# Side-chain swaps in an antibody Fv against a RelE/StbE family toxin

The target is a type II toxin-antitoxin system mRNA interferase toxin of the RelE/StbE family, from Verrucomicrobiota.

Target sequence: MLIDLSKRFRTRIRAFPKSRRREIARVIDAVRDGFGAPHLHSGLGIRRLQGNYFACRAGLKLRLVFRARAGVLYFITAGNHDEVEAFMKSL

Starting Fv, numbered sequentially along each chain: VH: DVQLKQSGPGLVQPSQSLSITCTVSGFSLSKYVVHWVRQSPGKGLEWLGVIFKDGRKPYNAAFISRLTISKDNSKSQVFFKMNSLQANDTGIYYCGRTNSDDVIEYWGQGTSVTVSS VL: DIQMTQTTSSLSASLGDRVTISCRASQDIFDDNNWYQQKPDGTVKLLIYYTNKLNSGVPSRFSGSGSGTDYSLTISNLEQEDIATYFCQQLLVFPATFGGGTKLEIK

Predicted starting complex, target first:
């Protein structure tokens, strides 16, 4: 799988403390390695939102939103449950 | 008019290399993704690899040790090279461009390859 | 890797028939299933993508359905030009994988 990060995602992540950004990077790598391998999904909280949009866990309250298409994971935004819901409604 | 025209040898000796050129027209290689797929009697359709518009080139792990995909955007050409061919590499090799939904829609005519021993 | 399985390797039908070709993924592919037609001359065409979306220029007698791991292609009102081999595919993850194909013949 290839990883791409949107401008919106990079901007959102820059607002987090350094330790949080390191955790997010570890989660992105784990999703890259585990997407398409269901036995590796545990603890990542990967679930389909709608169409080709997915979310995964990056800590207790943070979710990462990404699209999975044509061998690419495209990370679009990060937020709590409400922020992810608002983002999906804005589509 | 989107077209992909393939060239390259039809007969290859065992352990030799296969080279196929996919010449494209009707679009720019700097803006579109090209895949390679083969069809063999023993394994049907197999995805071999892809070259993205930014130059990244994921390969099927089964072929990564002997496969090279490259392109020249200015010549509108995609190059496929596979080393160390054996009899089970006999088949038809296709290049294919994705559409705006990232699905392989436009296929070359195929290059028939026979590896004779 | 995700395996795509077409258990029917060949199928005979009459002109005007309705034919359904099945495909099963080894895991959920989230509707990312495509169908290809390969004519006897080797020409490959995209018919259906993302389970049920008809590609431009494809006759409306072709349709797709499914979800999860189970997908199908339906050809209604079978015509002579539909003699071909039909492949399902997933392109959700690398390596992209195809079903073994179903060869359709006219009686």
């Amino acid at each position: 799988m290839l990883i791409d990060l949107s401008k919106r995602f990079r901007t959102r992540i820059r607002a987090f403390p350094k330790s949080r950004r390191r955790e997010i990077a570890r989660v992105i790598d784990a999703v890259r390695d585990g997407f398409g391998a269901p036995h590796l999904h545990s603890g990542l909280g990967i679930r389909r939102l709608q169409g080709n949009y997915f979310a995964c866990r990056a800590g207790l309250k943070l979710r990462l939103v990404f699209r999975a298409r044509a061998g690419v994971l495209y990370f679009i935004t990060a937020g709590n449950h409400d922020e992810v819901e608002a983002f999906m409604k804005s589509l | 008019d989107v077209q992909l025209k393939q060239s390259g040898p039809g007969l290859v000796q065992p352990s030799q290399s296969l080279s196929i050129t996919c010449t494209v027209s009707g679009f720019s290689l700097s803006k579109y993704v090209v895949h390679w797929v083969r069809q063999s009697p023993g394994k049907g359709l197999e995805w071999l690899g892809v070259i993205f518009k930014d130059g990244r080139k994921p390969y099927n792990a089964a072929f990564i040790s002997r496969l090279t995909i490259s392109k020249d955007n200015s010549k509108s050409q995609v190059f496929f090279k596979m080393n160390s061919l054996q009899a089970n590499d006999t088949g038809i090799y296709y290049c294919g461009r994705t559409n705006s939904d990232d699905v392989i829609e436009y296929w070359g005519q195929g290059t028939s390859v026979t590896v004779s021993s | 890797d995700i395996q795509m399985t077409q258990t029917t390797s060949s199928l005979s039908a009459s002109l005007g028939d309705r034919v359904t070709i099945s495909c099963r993924a080894s895991q959920d592919i989230f509707d990312d299933n495509n169908w290809y037609q390969q004519k006897p001359d080797g020409t490959v065409k995209l018919l259906i993508y993302y389970t049920n979306k008809l590609n431009s220029g494809v006759p409306s007698r072709f349709s797709g359905s499914g979800s999860g791991t189970d997908y199908s292609l339906t050809i209604s009102n079978l015509e002579q030009e539909d003699i071909a081999t039909y492949f399902c595919q997933q392109l959700l993850v690398f390596p992209a994988t195809f079903g073994g194909g179903t060869k359709l013949e006219i009686k």

All structures here are computed models of the target with the binder, and all outcomes are predictions drawn from them rather than measurements.

## Trial 1. Heavy-chain D102S

Heavy-chain D102S is superior to the starting design by the score and is carried forward. In CDR-H3, the aspartate forms a salt bridge with target R69 and rests against target R69 and A70. Serine only grazes these residues, but neighboring heavy-chain D101 gains a backbone hydrogen bond to target R69. The smaller side chain may let the loop settle in a way that outweighs the lost charge pair.

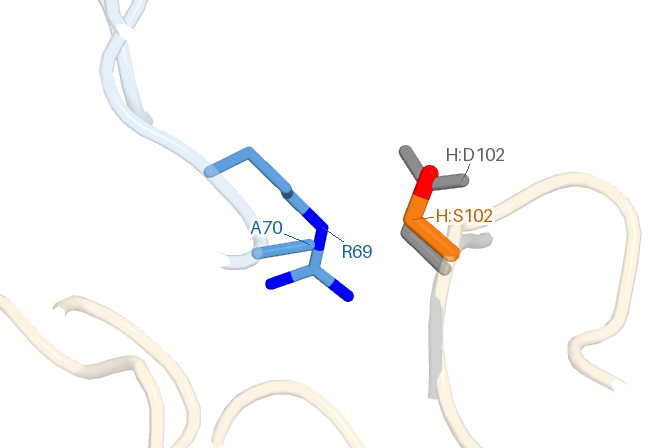
Heavy-chain D102S beside target R69 and A70, with the old side chain in gray, the new one in orange and target residues in blue. Throughout, dashed lines are the polar contacts of just the one model drawn; the text goes by what most predictions agree on, which may be fewer bonds.

## Trial 2. Heavy-chain P58M

With heavy-chain P58M, the variant is inferior to the best design so far, so proline stays. This CDR-H2 proline lies against target L2, whereas methionine meets target M1 instead. A flexible side chain touching the target's N-terminus is probably a poor substitute for a rigid ring seated on leucine.

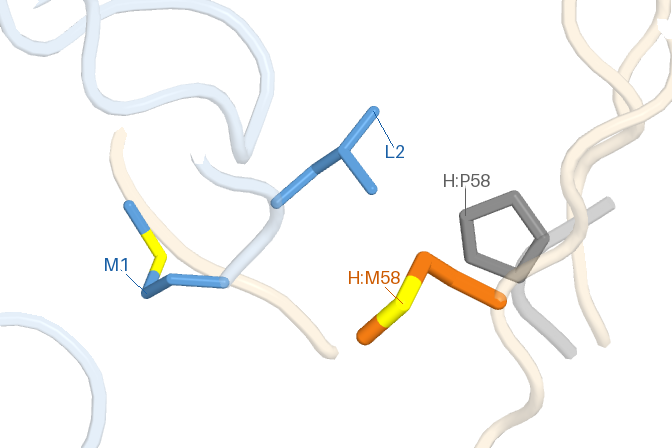
Heavy-chain P58M with target M1 and L2.

## Trial 3. Light-chain D31G

Light-chain D31G is inferior by the score and is set aside. The CDR-L1 aspartate makes a salt bridge with target R48, while glycine has no lasting contact with the target. Losing that charge pair is the likely cost, perhaps along with added loop flexibility.

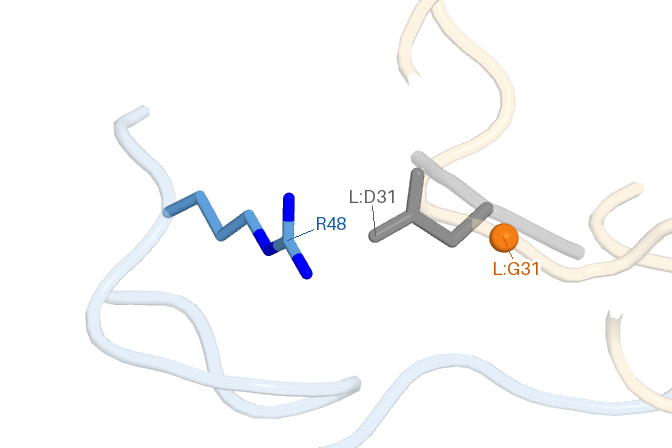
Light-chain D31G with target R48.

## Trial 4. Light-chain V93I

Light-chain V93I proves superior by the score and joins heavy-chain D102S in the best design so far. At this CDR-L3 position, both valine and isoleucine sit against target M1 and F35. Isoleucine keeps the branched shape of valine and adds one carbon, so it plausibly fills the same hydrophobic patch more completely.

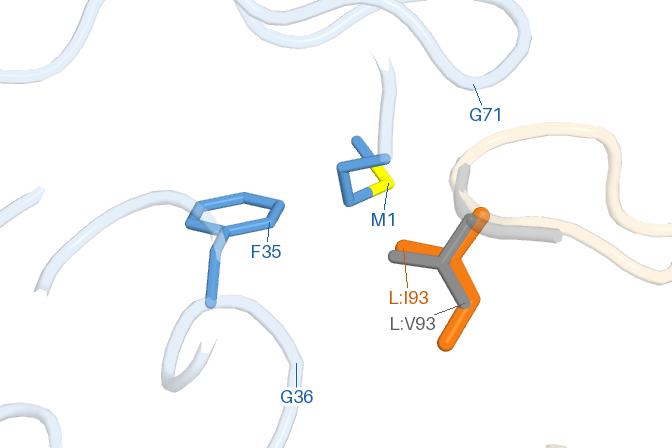
Light-chain V93I among target M1, F35, G36 and G71.

## Trial 5. Light-chain D31G

Light-chain D31G, now made alongside light-chain I93, is again inferior, and aspartate is retained. The salt bridge to target R48 disappears as before. This time, hydrogen bonds to that arginine from the light-chain F30 backbone and from light-chain Y50 go too. The same tyrosine also loses its bond to the target G51 backbone and comes to lean on target R69. The aspartate may therefore help organize a wider polar network, although these extra losses are absent in trial 3.

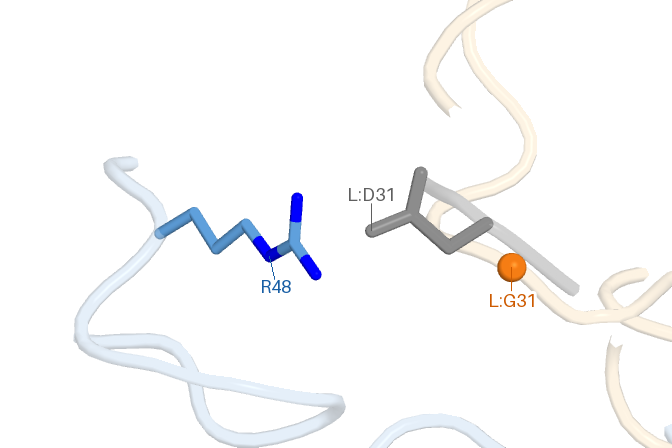
Light-chain D31G beside target R48.

## Trial 6. Heavy-chain R56I/light-chain Y50N

The pair heavy-chain R56I/light-chain Y50N is far inferior by the score, and neither swap is kept. Heavy-chain R56, in CDR-H2, lies along target L2 and forms a salt bridge with target D4. Light-chain Y50, in CDR-L2, hydrogen bonds to target R48 and to the backbone of target G51 and N52. The variant cannot be placed reliably on the target, so its contacts are unknown. Isoleucine lacks arginine's charge and asparagine lacks tyrosine's reach, but this trial cannot separate their effects.

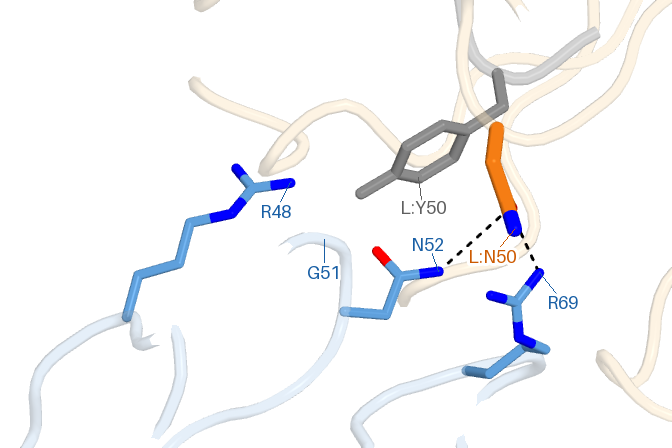
Light-chain Y50N with target R48, G51, N52 and R69.

## Trial 7. Light-chain Q27T

Light-chain Q27T leaves the score about level and is not adopted. The CDR-L1 glutamine touches target P38 and hydrogen bonds to the backbone of target G36. Threonine keeps only the proline contact, which suggests that this hydrogen bond contributes little.

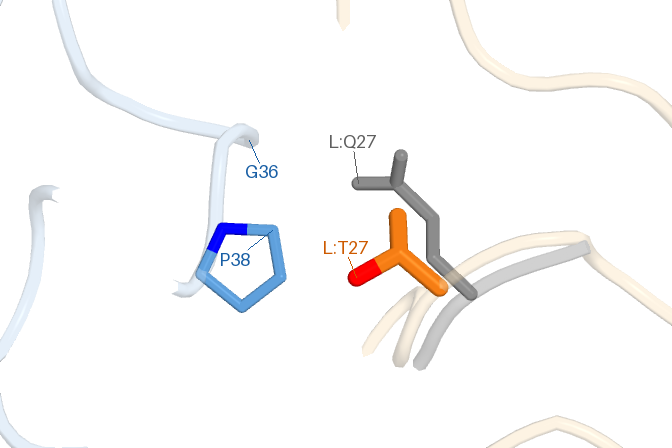
Light-chain Q27T near target G36 and P38.

## Trial 8. Heavy-chain R56L

Heavy-chain R56L gives a design far inferior to the best so far, and arginine stays. Arginine offers both a nonpolar stem to target L2 and a positive tip to target D4. Leucine could in principle supply only the first, and no dependable binding arrangement emerges for it. The salt bridge is thus a likely anchor of the modeled complex.

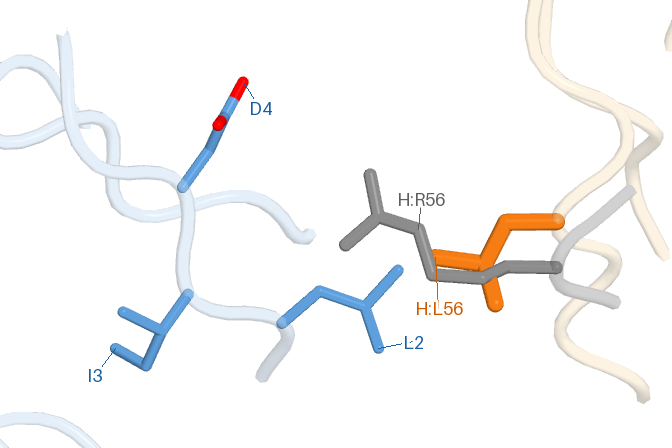
Heavy-chain R56L alongside target L2, I3 and D4.

## Trial 9. Light-chain Y50D

Light-chain Y50D is far inferior by the score and is discarded. Tyrosine reaches target R48 and the backbone of the target G51–N52 loop, whereas the aspartate variant has no well-defined position on the target. A negative charge near an arginine might seem attractive, but aspartate, like the asparagine in trial 6, is probably too short to stand in for the ring and its hydroxyl.

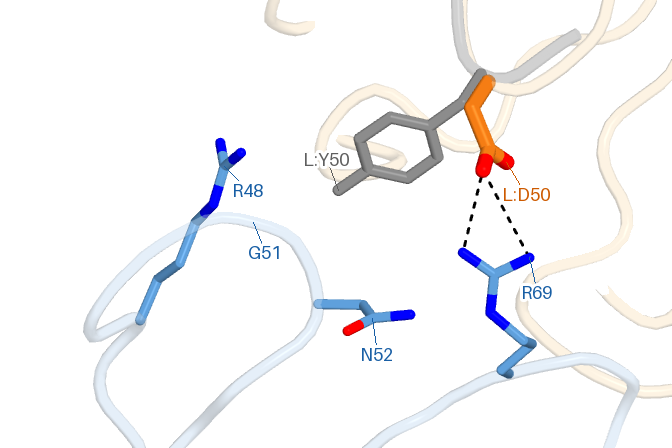
Light-chain Y50D with target R48, G51, N52 and R69.

## Trial 10. Heavy-chain F52W/light-chain L92V

Heavy-chain F52W/light-chain L92V is roughly equal to the best design so far, which remains unchanged. In CDR-H2, tryptophan covers target L2 and V72 as phenylalanine does. In CDR-L3, valine keeps leucine's contact with target A68 and its backbone hydrogen bond with target G71, but no longer reaches target F35.

Elsewhere, heavy-chain R56 gains a hydrogen bond to the target I3 backbone, light-chain L91 gains a backbone bond with target G71, and light-chain F94 meets target L2. Light-chain Y50 loses its bonds to target R48 and G51. These gains and losses may offset one another, and neither swap can be judged alone.

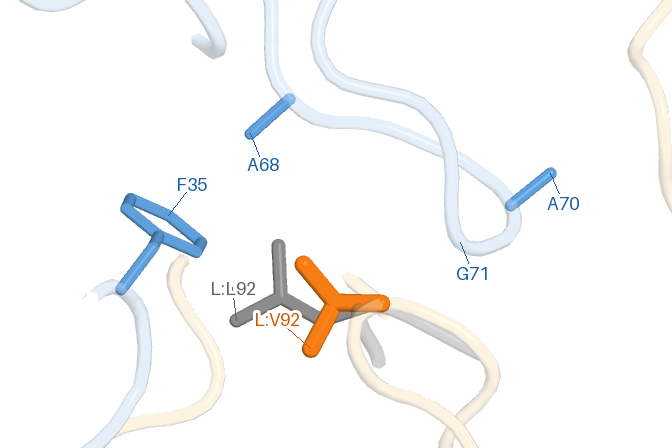
Light-chain L92V among target F35, A68, A70 and G71.

## Trial 11. Light-chain L91S/I93Y

With light-chain L91S/I93Y, the design is far inferior by the score, and both swaps are dropped. Light-chain L91 rests on target A70 and pairs with its backbone, while light-chain I93 contacts target M1 and F35. The variant's placement is too uncertain to reveal new contacts. Serine removes nonpolar surface and tyrosine may crowd the patch that isoleucine fits, so either or both could unseat CDR-L3.

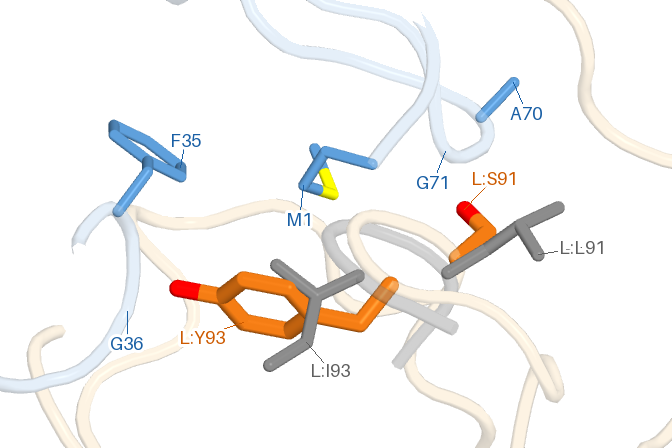
Light-chain L91S/I93Y with target M1, F35, G36, A70 and G71.

## Trial 12. Light-chain L92H/I93D

Light-chain L92H/I93D is far inferior to the best design so far and is not carried forward. The leucine and isoleucine together cover target M1, F35 and A68, and the leucine backbone bonds to that of target G71. No trustworthy complex is obtained after the swaps. Burying a polar ring and a carboxylate against this nonpolar surface is probably costly, though the share of each is unknown.

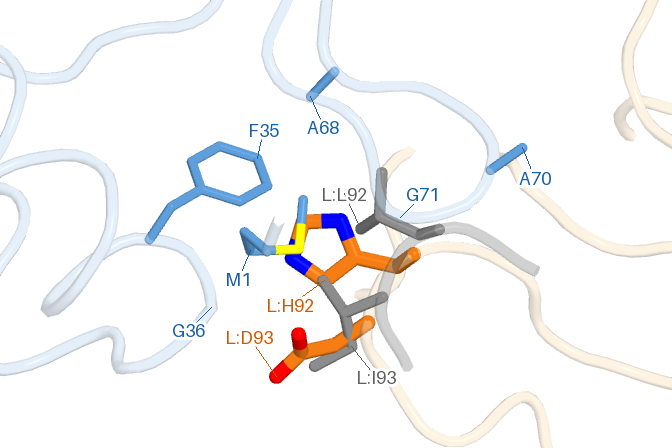
Light-chain L92H/I93D, overlaid on the earlier design's pose, with target M1, F35, G36, A68, A70 and G71.

## Trial 13. Heavy-chain D101L

Heavy-chain D101L comes out inferior by the score and is set aside. Both residues hydrogen bond to target R69 through the CDR-H3 backbone, so the contacts do not explain the result. An acidic side chain may simply suit the surroundings of that arginine better than a hydrophobic one.

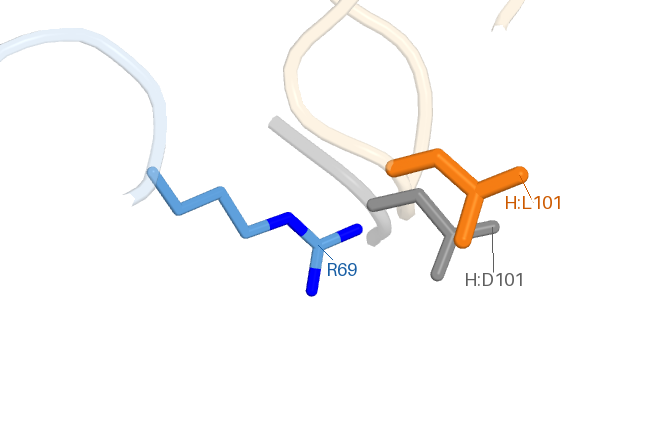
Heavy-chain D101L beside target R69.

## Trial 14. Heavy-chain D101E/light-chain F30Y

The pair heavy-chain D101E/light-chain F30Y is superior by the score, and both swaps enter the best design so far. In CDR-L1, tyrosine preserves phenylalanine's contacts with target H41, R48 and F54 and its backbone hydrogen bond to target R48, and it adds a hydrogen bond to target H41. Glutamate keeps the negative charge in CDR-H3 but gives up the backbone bond to target R69, which it only brushes. Heavy-chain R56 also gains a bond to the target I3 backbone. The new hydroxyl is a plausible source of the improvement, but neither swap is tested alone.

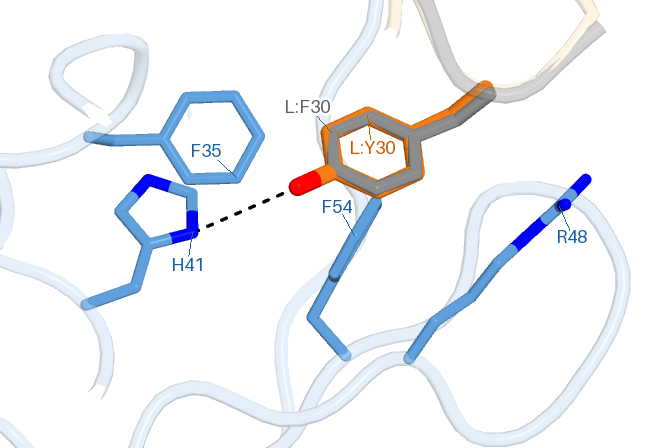
Light-chain F30Y among target F35, H41, R48 and F54.

## Trial 15. Heavy-chain S102Y/light-chain L91Y

Heavy-chain S102Y/light-chain L91Y is inferior to the best design so far, and neither swap is kept. Each tyrosine repeats the contacts of the residue it replaces: heavy-chain Y102 meets target R69, and light-chain Y91 rests on target A70 and pairs with its backbone. Light-chain Y50 and F94 even gain packing against target G51 and L2, respectively. The contacts offer no clear cause, although the larger rings may strain the fit.

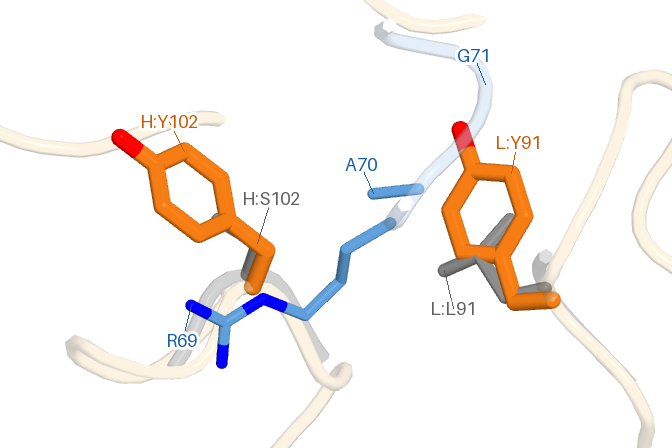
Heavy-chain S102Y/light-chain L91Y with target R69, A70 and G71.

## Final design

The overall best design comes from trial 14 and carries heavy-chain D101E/D102S and light-chain F30Y/V93I. It is far superior to the starting design by the score, and its interface is predicted with moderate confidence.

Final sequence: VH: DVQLKQSGPGLVQPSQSLSITCTVSGFSLSKYVVHWVRQSPGKGLEWLGVIFKDGRKPYNAAFISRLTISKDNSKSQVFFKMNSLQANDTGIYYCGRTNSESVIEYWGQGTSVTVSS VL: DIQMTQTTSSLSASLGDRVTISCRASQDIYDDNNWYQQKPDGTVKLLIYYTNKLNSGVPSRFSGSGSGTDYSLTISNLEQEDIATYFCQQLLIFPATFGGGTKLEIK

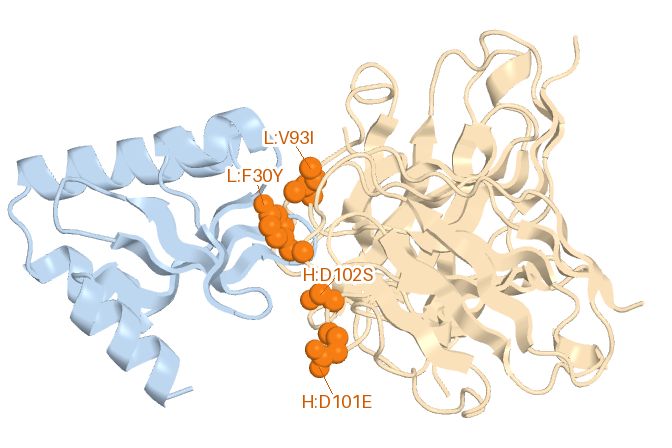
The whole final complex, with the target in pale blue, the binder in pale orange and side chains that differ from the start as orange spheres.

## What the predictions favor against this target

Three polar residues appear to anchor the modeled interface. Heavy-chain R56 supplies a long, positive side chain for target D4, light-chain D31 a negative one for target R48, and light-chain Y50 a hydroxyl-bearing ring that reaches target R48, G51 and N52. Each single swap tried at these positions lowers predicted binding, sharply so for the arginine and tyrosine.

In CDR-L3, the predictions favor medium-sized aliphatic side chains. Light-chain L91 and L92 pair with the backbone of target A70 and G71, while isoleucine is preferred to valine at light-chain 93, against target M1 and F35. In CDR-H2, an aromatic residue at heavy-chain 52 and proline at heavy-chain 58 cover target L2. Near target R69, serine is favored at heavy-chain 102. An acidic residue at heavy-chain 101 also suits that region, though glutamate there is supported only together with light-chain Y30, which bonds to target H41. Light-chain 27 accepts glutamine or threonine.

The predictions argue against stripping the anchors of their charge or reach, placing leucine at heavy-chain 101, and introducing polar, charged or bulky residues at light-chain 91–93, although that last evidence comes entirely from paired swaps.